Researcher: The target is ferrous iron transport protein A from Calditrichota, possibly just one domain. Its sequence is MKKDKPTKILPLSELKPGEEGTISEISDDFDSQDRLMELGLNRGTPVRVIKYAPLGDPMEINIRGYYLSIRKDMARHIRVRRRRRGRHFGN

The starting nanobody, numbered sequentially along its chain, is EVQLQASGGGLVQPGGSLRLSCAASGITFGDYSVSWYRQAPGKQREVVATIFSNGILMYQDSVEGRFTISRDMAKNTVYLQMNSLKPEDTAVYFCNADRRRPRRLNYWGQGTQVTVSS

Structure prediction before any mutation:
Amino acid sequence: MKKDKPTKILPLSELKPGEEGTISEISDDFDSQDRLMELGLNRGTPVRVIKYAPLGDPMEINIRGYYLSIRKDMARHIRVRRRRRGRHFGN
Amino acid sequence: EVQLQASGGGLVQPGGSLRLSCAASGITFGDYSVSWYRQAPGKQREVVATIFSNGILMYQDSVEGRFTISRDMAKNTVYLQMNSLKPEDTAVYFCNADRRRPRRLNYWGQGTQVTVSS
Repeated sequence: MKKDKPTKILPLSELKPGEEGTISEISDDFDSQDRLMELGLNRGTPVRVIKYAPLGDPMEINIRGYYLSIRKDMARHIRVRRRRRGRHFGN
Repeated sequence: EVQLQASGGGLVQPGGSLRLSCAASGITFGDYSVSWYRQAPGKQREVVATIFSNGILMYQDSVEGRFTISRDMAKNTVYLQMNSLKPEDTAVYFCNADRRRPRRLNYWGQGTQVTVSS
């Protein structure tokens, strides 16, 4: 019935430290896409931004048991659906 | 013929360090993503760290902050510096090189044993 307002899909590079999301899409032209997907960077995978390096790049994120250091010009090819505020995890 | 030569394993006490090396011949690592895997007895092989061809670094959570993957292009060698070693790091470690284009090429080195024991 009602249209749910779509949760905004945005480049991973636009998430701020502490923000979370789920991977929605990775660009077809993204180098190493197949390898990253084999290693766990798949649609539906939860991600959380840990921090940006002191110069603002690269960004450091956690993905399902992996720590990933990725430059922002690469991270913009990964699309995420941002999680709404107030969501809690019990561990 | 392509060969990946993994070396640097050994026996160390908890808290110790080792540096693994994966030297390649027959290919140059520039276009390859290089991963270190490990396999402990009775467990499935798991990826520990990867340096991707585009510069992305990836670490398993259990080794982040203790292990550092790096590449020396002049020596065509990838390293895994392993610090603060724990008994649970005991495994055979393997290097893997993967290139997606123009066609997928994937190569494995032989294993090198790492044993962390009192």

Where does it sit?

Modeller: Against a target helix carrying Arg35 and Leu39, and a strand including Tyr66 to Ser69. The binder's CDR2 touches both, while CDR1 and CDR3 reach the helix. Every structure and binding change here is a computational prediction, not an observation.

Researcher: Does Phe52→Tyr + Tyr59→Trp, in the binder's CDR2, improve binding?

Modeller: No, predicted binding worsens. Phe52 originally rests against the target helix, and Tyr59 pairs its backbone with target Tyr67. The variant has no reliable placement, leaving the cause unclear.

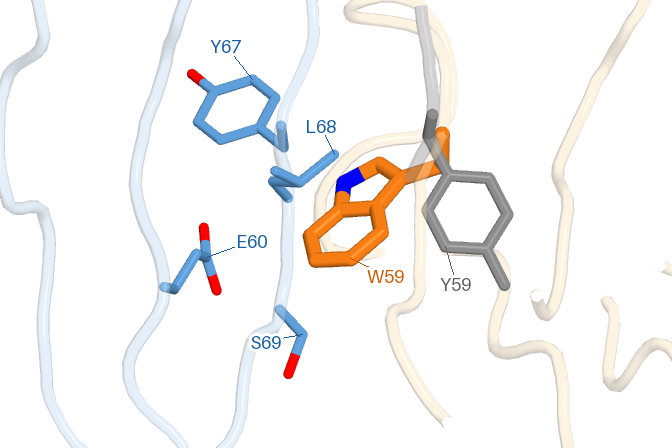
Tyr59→Trp near target Glu60, Tyr67 and Ser69, with the old side chain gray, the new orange and target residues blue. In every panel, a dashed line is a polar contact in that particular model; the discussion ignores those that don't recur across predictions.

Researcher: Is Asn54→Arg + Leu57→Lys harmful or helpful?

Modeller: Harmful, in the prediction. Asn54 hydrogen-bonds to target Asp31's backbone, and Leu57 pairs with target Ser69. The new geometry is uncertain, though added positive charge may be unwelcome near target Arg35.

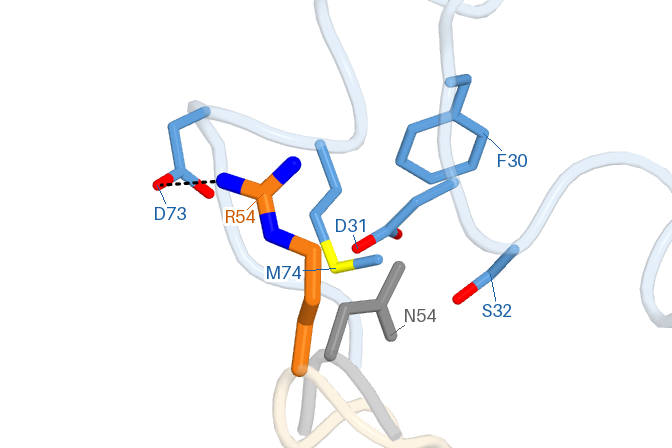
Asn54→Arg near target Asp31, Ser32 and Met74.

Researcher: Does Phe52→Ala + Leu57→Asn make the binder less effective?

Modeller: It is predicted to, and no clear pose emerges. Alanine probably cannot replace the ring's contact with target Leu36 and Leu39, but Asn57 may contribute.

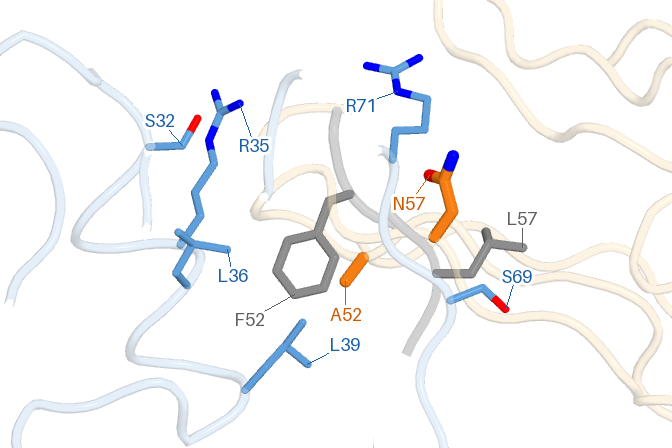
Phe52→Ala + Leu57→Asn near target Arg35, Leu39 and Ser69.

Researcher: After Tyr59→Leu + Arg100→Asp + Arg104→Pro, would it bind better or worse?

Modeller: Worse, by prediction, with no settled pose. In CDR3, Arg100 touches target Asp34 and Arg104 forms a salt bridge with target Glu38, so removing their charges could cost attraction.

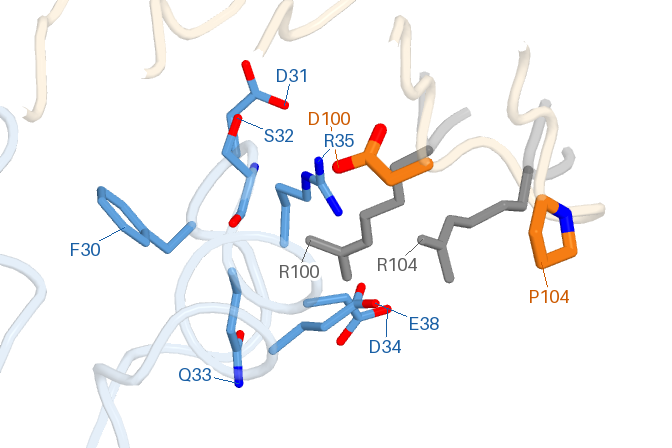
Arg100→Asp + Arg104→Pro, laid onto the earlier pose, near target Asp34, Arg35 and Glu38.

Researcher: Where does Met58→Lys + Tyr59→Trp land relative to the starting design?

Modeller: Far above it in the predictions, becoming the working design. Lys58 gives up methionine's contact with target Leu39 but hydrogen-bonds to target Glu38's backbone. Trp59 keeps the backbone pairing and adds contact with target Glu60, Tyr67, Leu68 and Ser69. That broader coverage plausibly outweighs the hydrogen bonds lost from binder Ser35 and Tyr37 to target Arg35, though neither mutation is isolated.

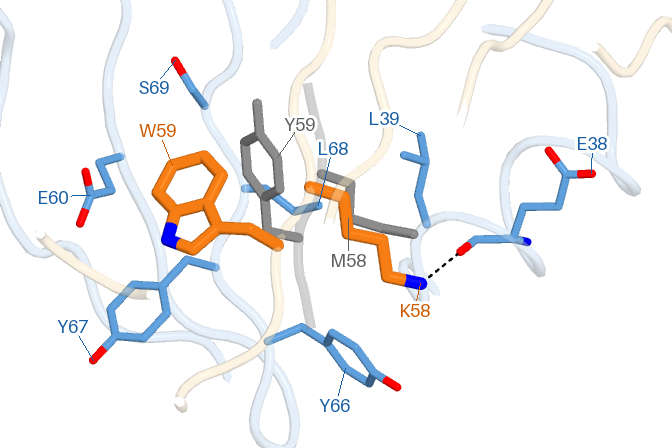
Met58→Lys + Tyr59→Trp near target Glu38, Glu60 and Tyr67.

Researcher: Does Ile56→Ala + Leu57→Lys improve binding?

Modeller: No, computed binding falls. In CDR2, Ile56 reaches target Phe30, Leu39, Ile70 and Met74; alanine reaches only Leu39. Lys57 keeps its backbone pairing with target Ser69 but loses the close packing there. Reduced hydrophobic burial is a likely cost.

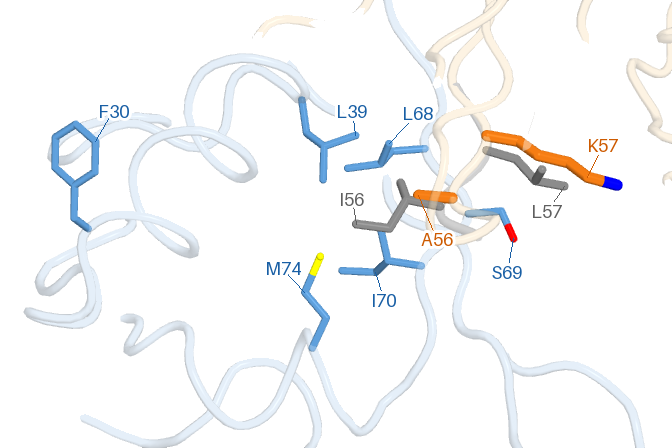
Ile56→Ala + Leu57→Lys near target Phe30, Leu39, Ser69 and Met74.

Researcher: Is Phe52→Ile + Ser53→Tyr harmful or helpful?

Modeller: Very harmful, the model predicts. Ile52 retains target Leu39 but loses the ring's contact with Arg35 and Glu38. Tyr53 leans on target Arg35 where serine made a hydrogen bond. Either loss could matter.

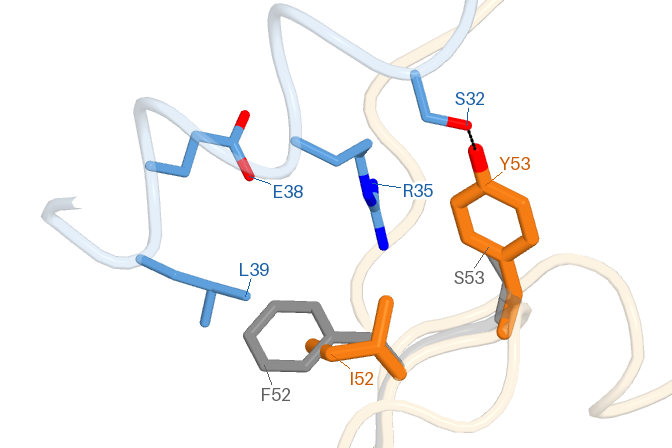
Phe52→Ile + Ser53→Tyr near target Arg35, Glu38 and Leu39.

Researcher: Does Lys58→Tyr + Arg100→Gln make the binder less effective?

Modeller: No, it is predicted to be more effective, and becomes the working design. Tyr58 keeps target Tyr66 and Leu68, adds contact with Leu39, and hydrogen-bonds to its backbone instead of Glu38's. Gln100 gives up a salt bridge to target Glu38 but touches Arg35, perhaps easing charge repulsion. Binder Ser35 and Tyr37 regain their hydrogen bonds.

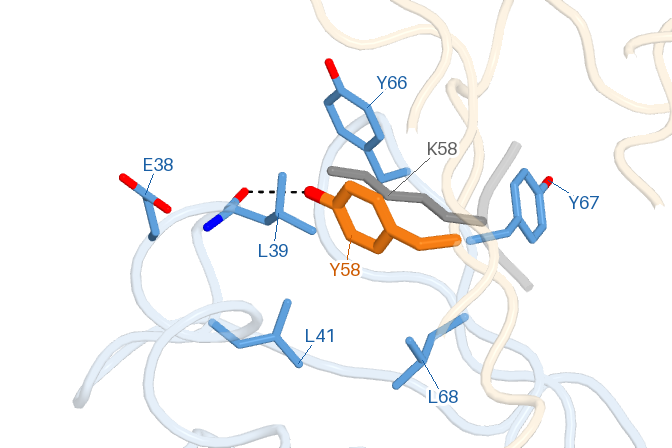
Lys58→Tyr near target Leu39, Tyr66 and Leu68.

Researcher: After Tyr58→Met + Trp59→Tyr, would it bind better or worse?

Modeller: Much worse, in the model, with no dependable pose. Restoring these starting residues removes the hydroxyl and the broad indole ring that probably help anchor CDR2.

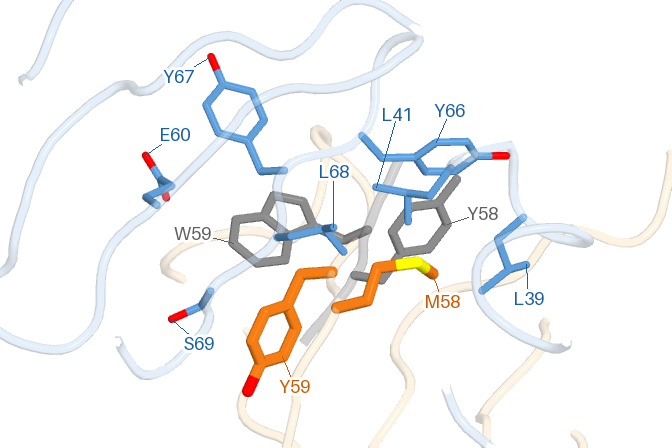
Tyr58→Met + Trp59→Tyr near target Leu39, Glu60 and Tyr67.

Researcher: Where does Phe52→Tyr + Asn54→Glu + Tyr58→Lys land relative to the working design?

Modeller: Above it, as computed, so these mutations carry forward. The binder shifts: Glu54 trades asparagine's hydrogen bond to target Ser32 for a salt bridge with Arg35, which binder Ser33 now hydrogen-bonds in place of Ser35 and Tyr37. Tyr52 keeps target Arg35 and Leu39, while Lys58 lets go of Leu39. The charge pairing may drive the gain. Tyr52 and Trp59 fared poorly together in the first step, so context seems to matter.

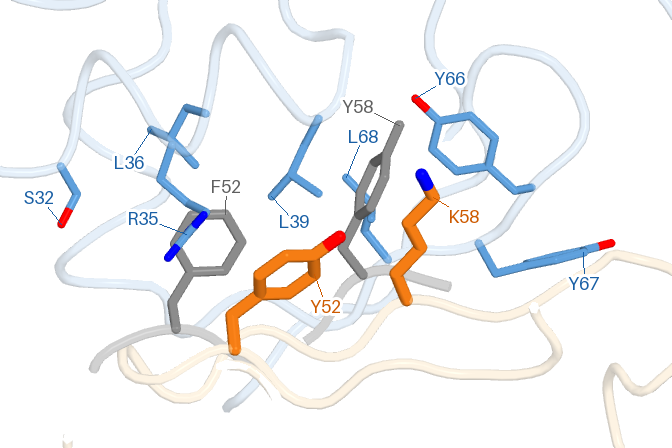
Tyr58→Lys + Phe52→Tyr near target Arg35, Leu39 and Tyr66.

Researcher: Does Tyr52→Phe + Lys58→Met + Trp59→Tyr improve binding?

Modeller: No, predicted binding drops sharply. Phe52 and Met58 gain helix contacts, but Tyr59 retains only the backbone pairing. The pose moves and Glu54 loses its salt bridge to target Arg35, suggesting that bridge depends on the surrounding residues.

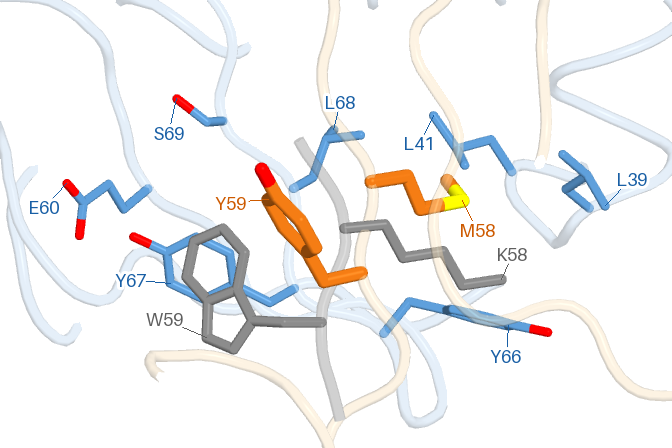
Lys58→Met + Trp59→Tyr near target Leu39, Glu60 and Tyr67.

Researcher: Is Glu54→Asn + Lys58→Met + Trp59→Tyr harmful or helpful?

Modeller: Severely harmful, by prediction, and the placement is uncertain. It removes both the charge partner for target Arg35 and the indole covering the strand, plausibly weakening both sides of the site.

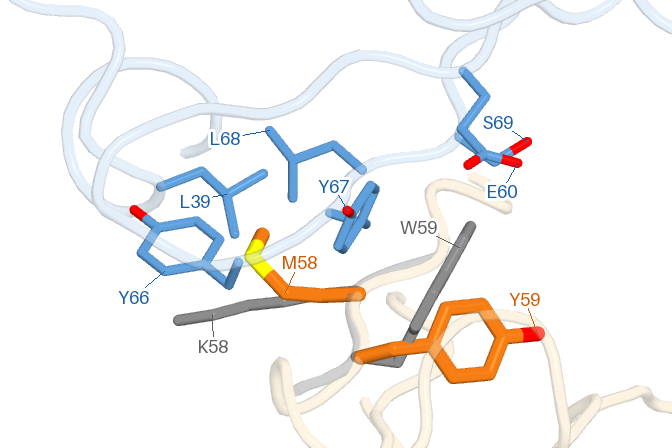
Lys58→Met + Trp59→Tyr, laid onto the earlier pose, near target Glu60, Tyr66 and Tyr67.

Researcher: Does Ser33→Ala + Glu54→Asp + Trp59→Tyr make the binder less effective?

Modeller: Far less, the prediction says, with no trustworthy pose. In CDR1, alanine lacks the hydroxyl that bonds to target Arg35. Aspartate keeps the charge but may reach too short, and losing tryptophan confounds both explanations.

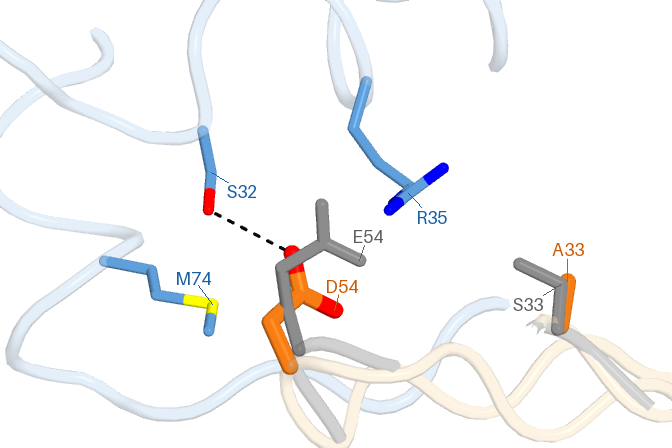
Glu54→Asp + Ser33→Ala near target Ser32, Arg35 and Met74.

Researcher: After Tyr52→Phe + Ser53→Tyr, would it bind better or worse?

Modeller: Much worse, as modelled. Phe52 keeps the same partners, and Tyr53 presses against target Arg35, which serine only grazed. Binder Ser33 loses its hydrogen bond there. Both steps with Tyr53 fare badly, hinting at crowding.

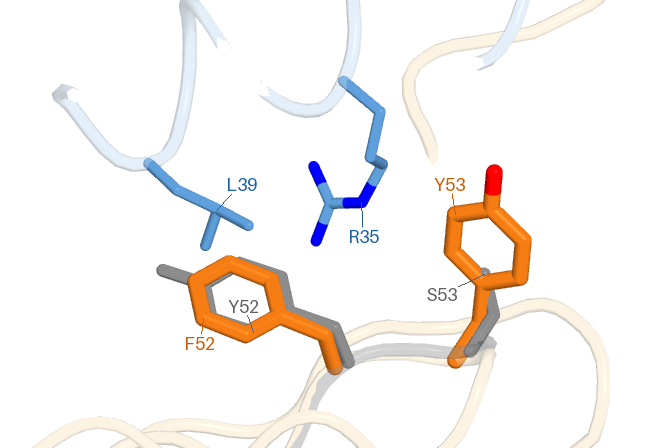
Tyr52→Phe + Ser53→Tyr near target Arg35 and Leu39.

Researcher: Where does Ile56→Glu + Leu57→Phe land relative to the working design?

Modeller: Far below it in the predictions, with no clear docking. Ile56 lies against target Leu39 and Met74, where burying a charge is probably costly. The effect of Phe57, by target Ser69, cannot be separated.

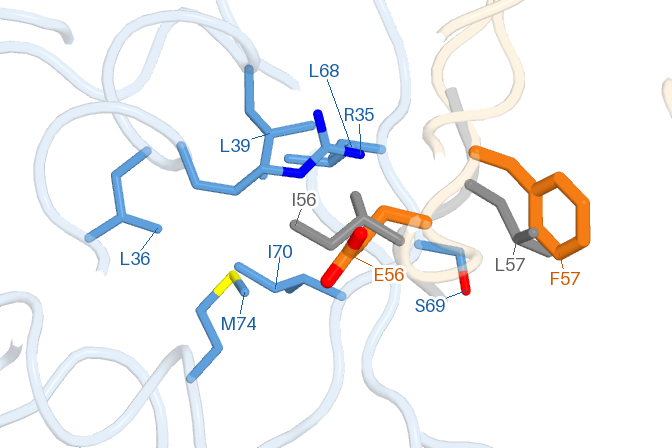
Ile56→Glu + Leu57→Phe near target Leu39, Ser69 and Met74.

Researcher: Does Gly30→Ser + Tyr52→Phe + Lys58→Met improve binding?

Modeller: No, expected binding declines. Position 30, in CDR1, makes no stable contact either way. Phe52 and Met58 again gain helix contacts as the pose shifts, while Ser33 and Glu54 release target Arg35. The drop is milder than when Trp59→Tyr accompanied that pair, consistent with tryptophan helping.

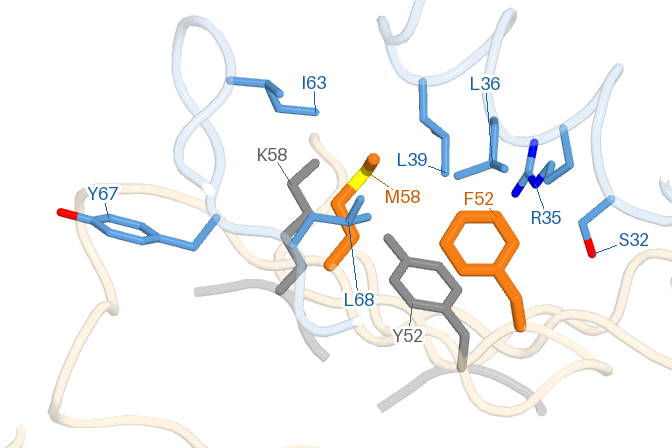
Lys58→Met + Tyr52→Phe near target Arg35, Leu39 and Leu68.

Researcher: Is Tyr52→Pro + Ile56→Arg harmful or helpful?

Modeller: Strongly harmful, as computed, and the pose is unresolved. Proline removes the ring against target Arg35 and may distort CDR2, while arginine brings charge to a hydrophobic patch.

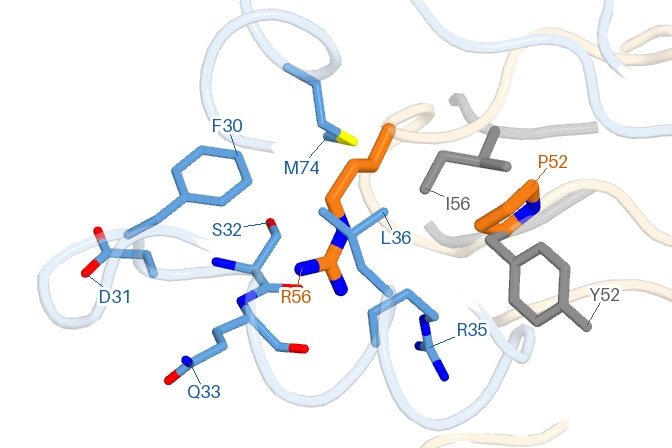
Ile56→Arg + Tyr52→Pro, laid onto the earlier pose, near target Arg35, Leu36 and Met74.

Researcher: Does Ser33→Arg + Glu54→Leu make the binder less effective?

Modeller: Yes, much less in the model. Arg33 swaps the hydrogen bond to target Arg35 for a salt bridge with Glu38. Leu54 still touches target Arg35 and Met74 but cannot pair charges, and Tyr52 loses Arg35 too. The new bridge apparently cannot compensate.

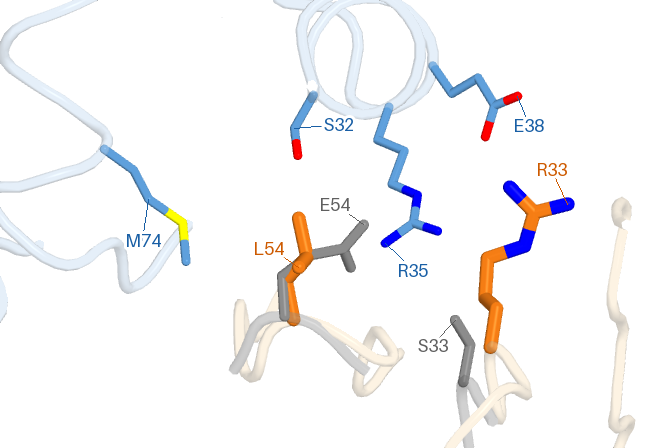
Glu54→Leu + Ser33→Arg near target Arg35, Glu38 and Met74.

Researcher: After Ser53→Asp + Lys58→Pro, would it bind better or worse?

Modeller: Far worse, by prediction, with no convincing placement. Ser53 only brushes target Arg35, whereas Lys58 lies along target Tyr66 and Leu68. Proline may disrupt the neighbouring backbone pairing, though Asp53 could share responsibility.

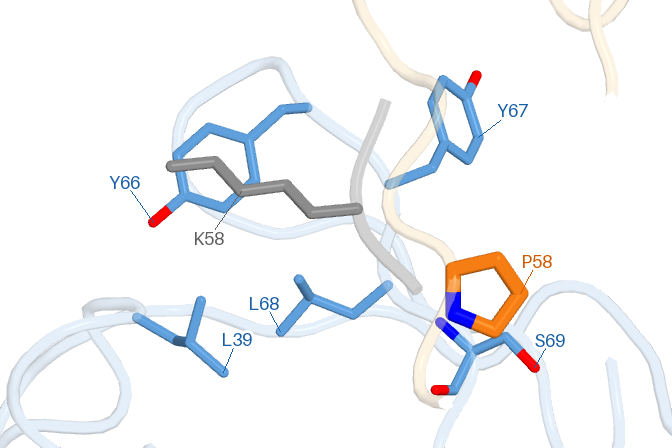
Lys58→Pro, laid onto the earlier pose, near target Tyr66, Tyr67 and Leu68.

Researcher: Which design comes out best?

Modeller: The one from step ten, carrying Phe52→Tyr + Asn54→Glu + Met58→Lys + Tyr59→Trp + Arg100→Gln. It is predicted to bind far better than the start, with a confidently modelled interface. Its sequence is EVQLQASGGGLVQPGGSLRLSCAASGITFGDYSVSWYRQAPGKQREVVATIYSEGILKWQDSVEGRFTISRDMAKNTVYLQMNSLKPEDTAVYFCNADRQRPRRLNYWGQGTQVTVSS

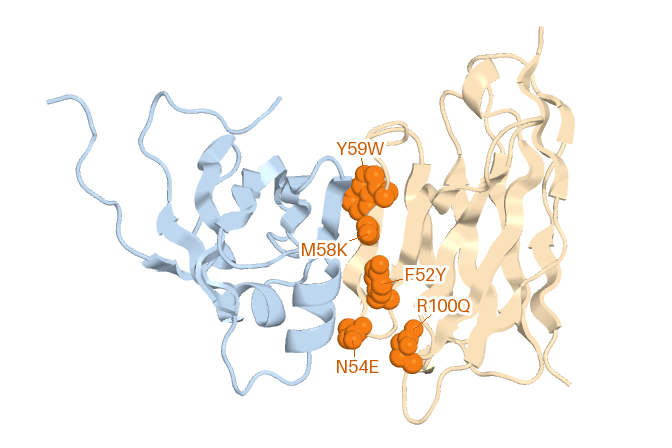
The whole final complex, target pale blue and binder pale orange, with side chains that differ from the start as orange spheres.

Researcher: What does this target want from a binder?

Modeller: The predictions favor a CDR2 that holds both helix and strand, although the mutations came in groups, so individual preferences are inferred. Around target Arg35, they favor binder Glu54 for charge pairing, Ser33 for a hydrogen bond, an aromatic ring at 52 and a small serine at 53. Target Leu39 and Met74 suit a hydrophobic residue like Ile56.

Along the strand, they favor backbone pairing through binder Leu57 and Trp59, with the indole spread over target Glu60 to Ser69's neighbourhood, and lysine or tyrosine at 58 against target Tyr66 and Leu68. Framework Asp61 and Glu64 add contact with target Tyr67.

They disfavor shrinking or charging binder position 56, losing the ring at 52, bulk at 53, proline in CDR2, and giving up Glu54 or Trp59.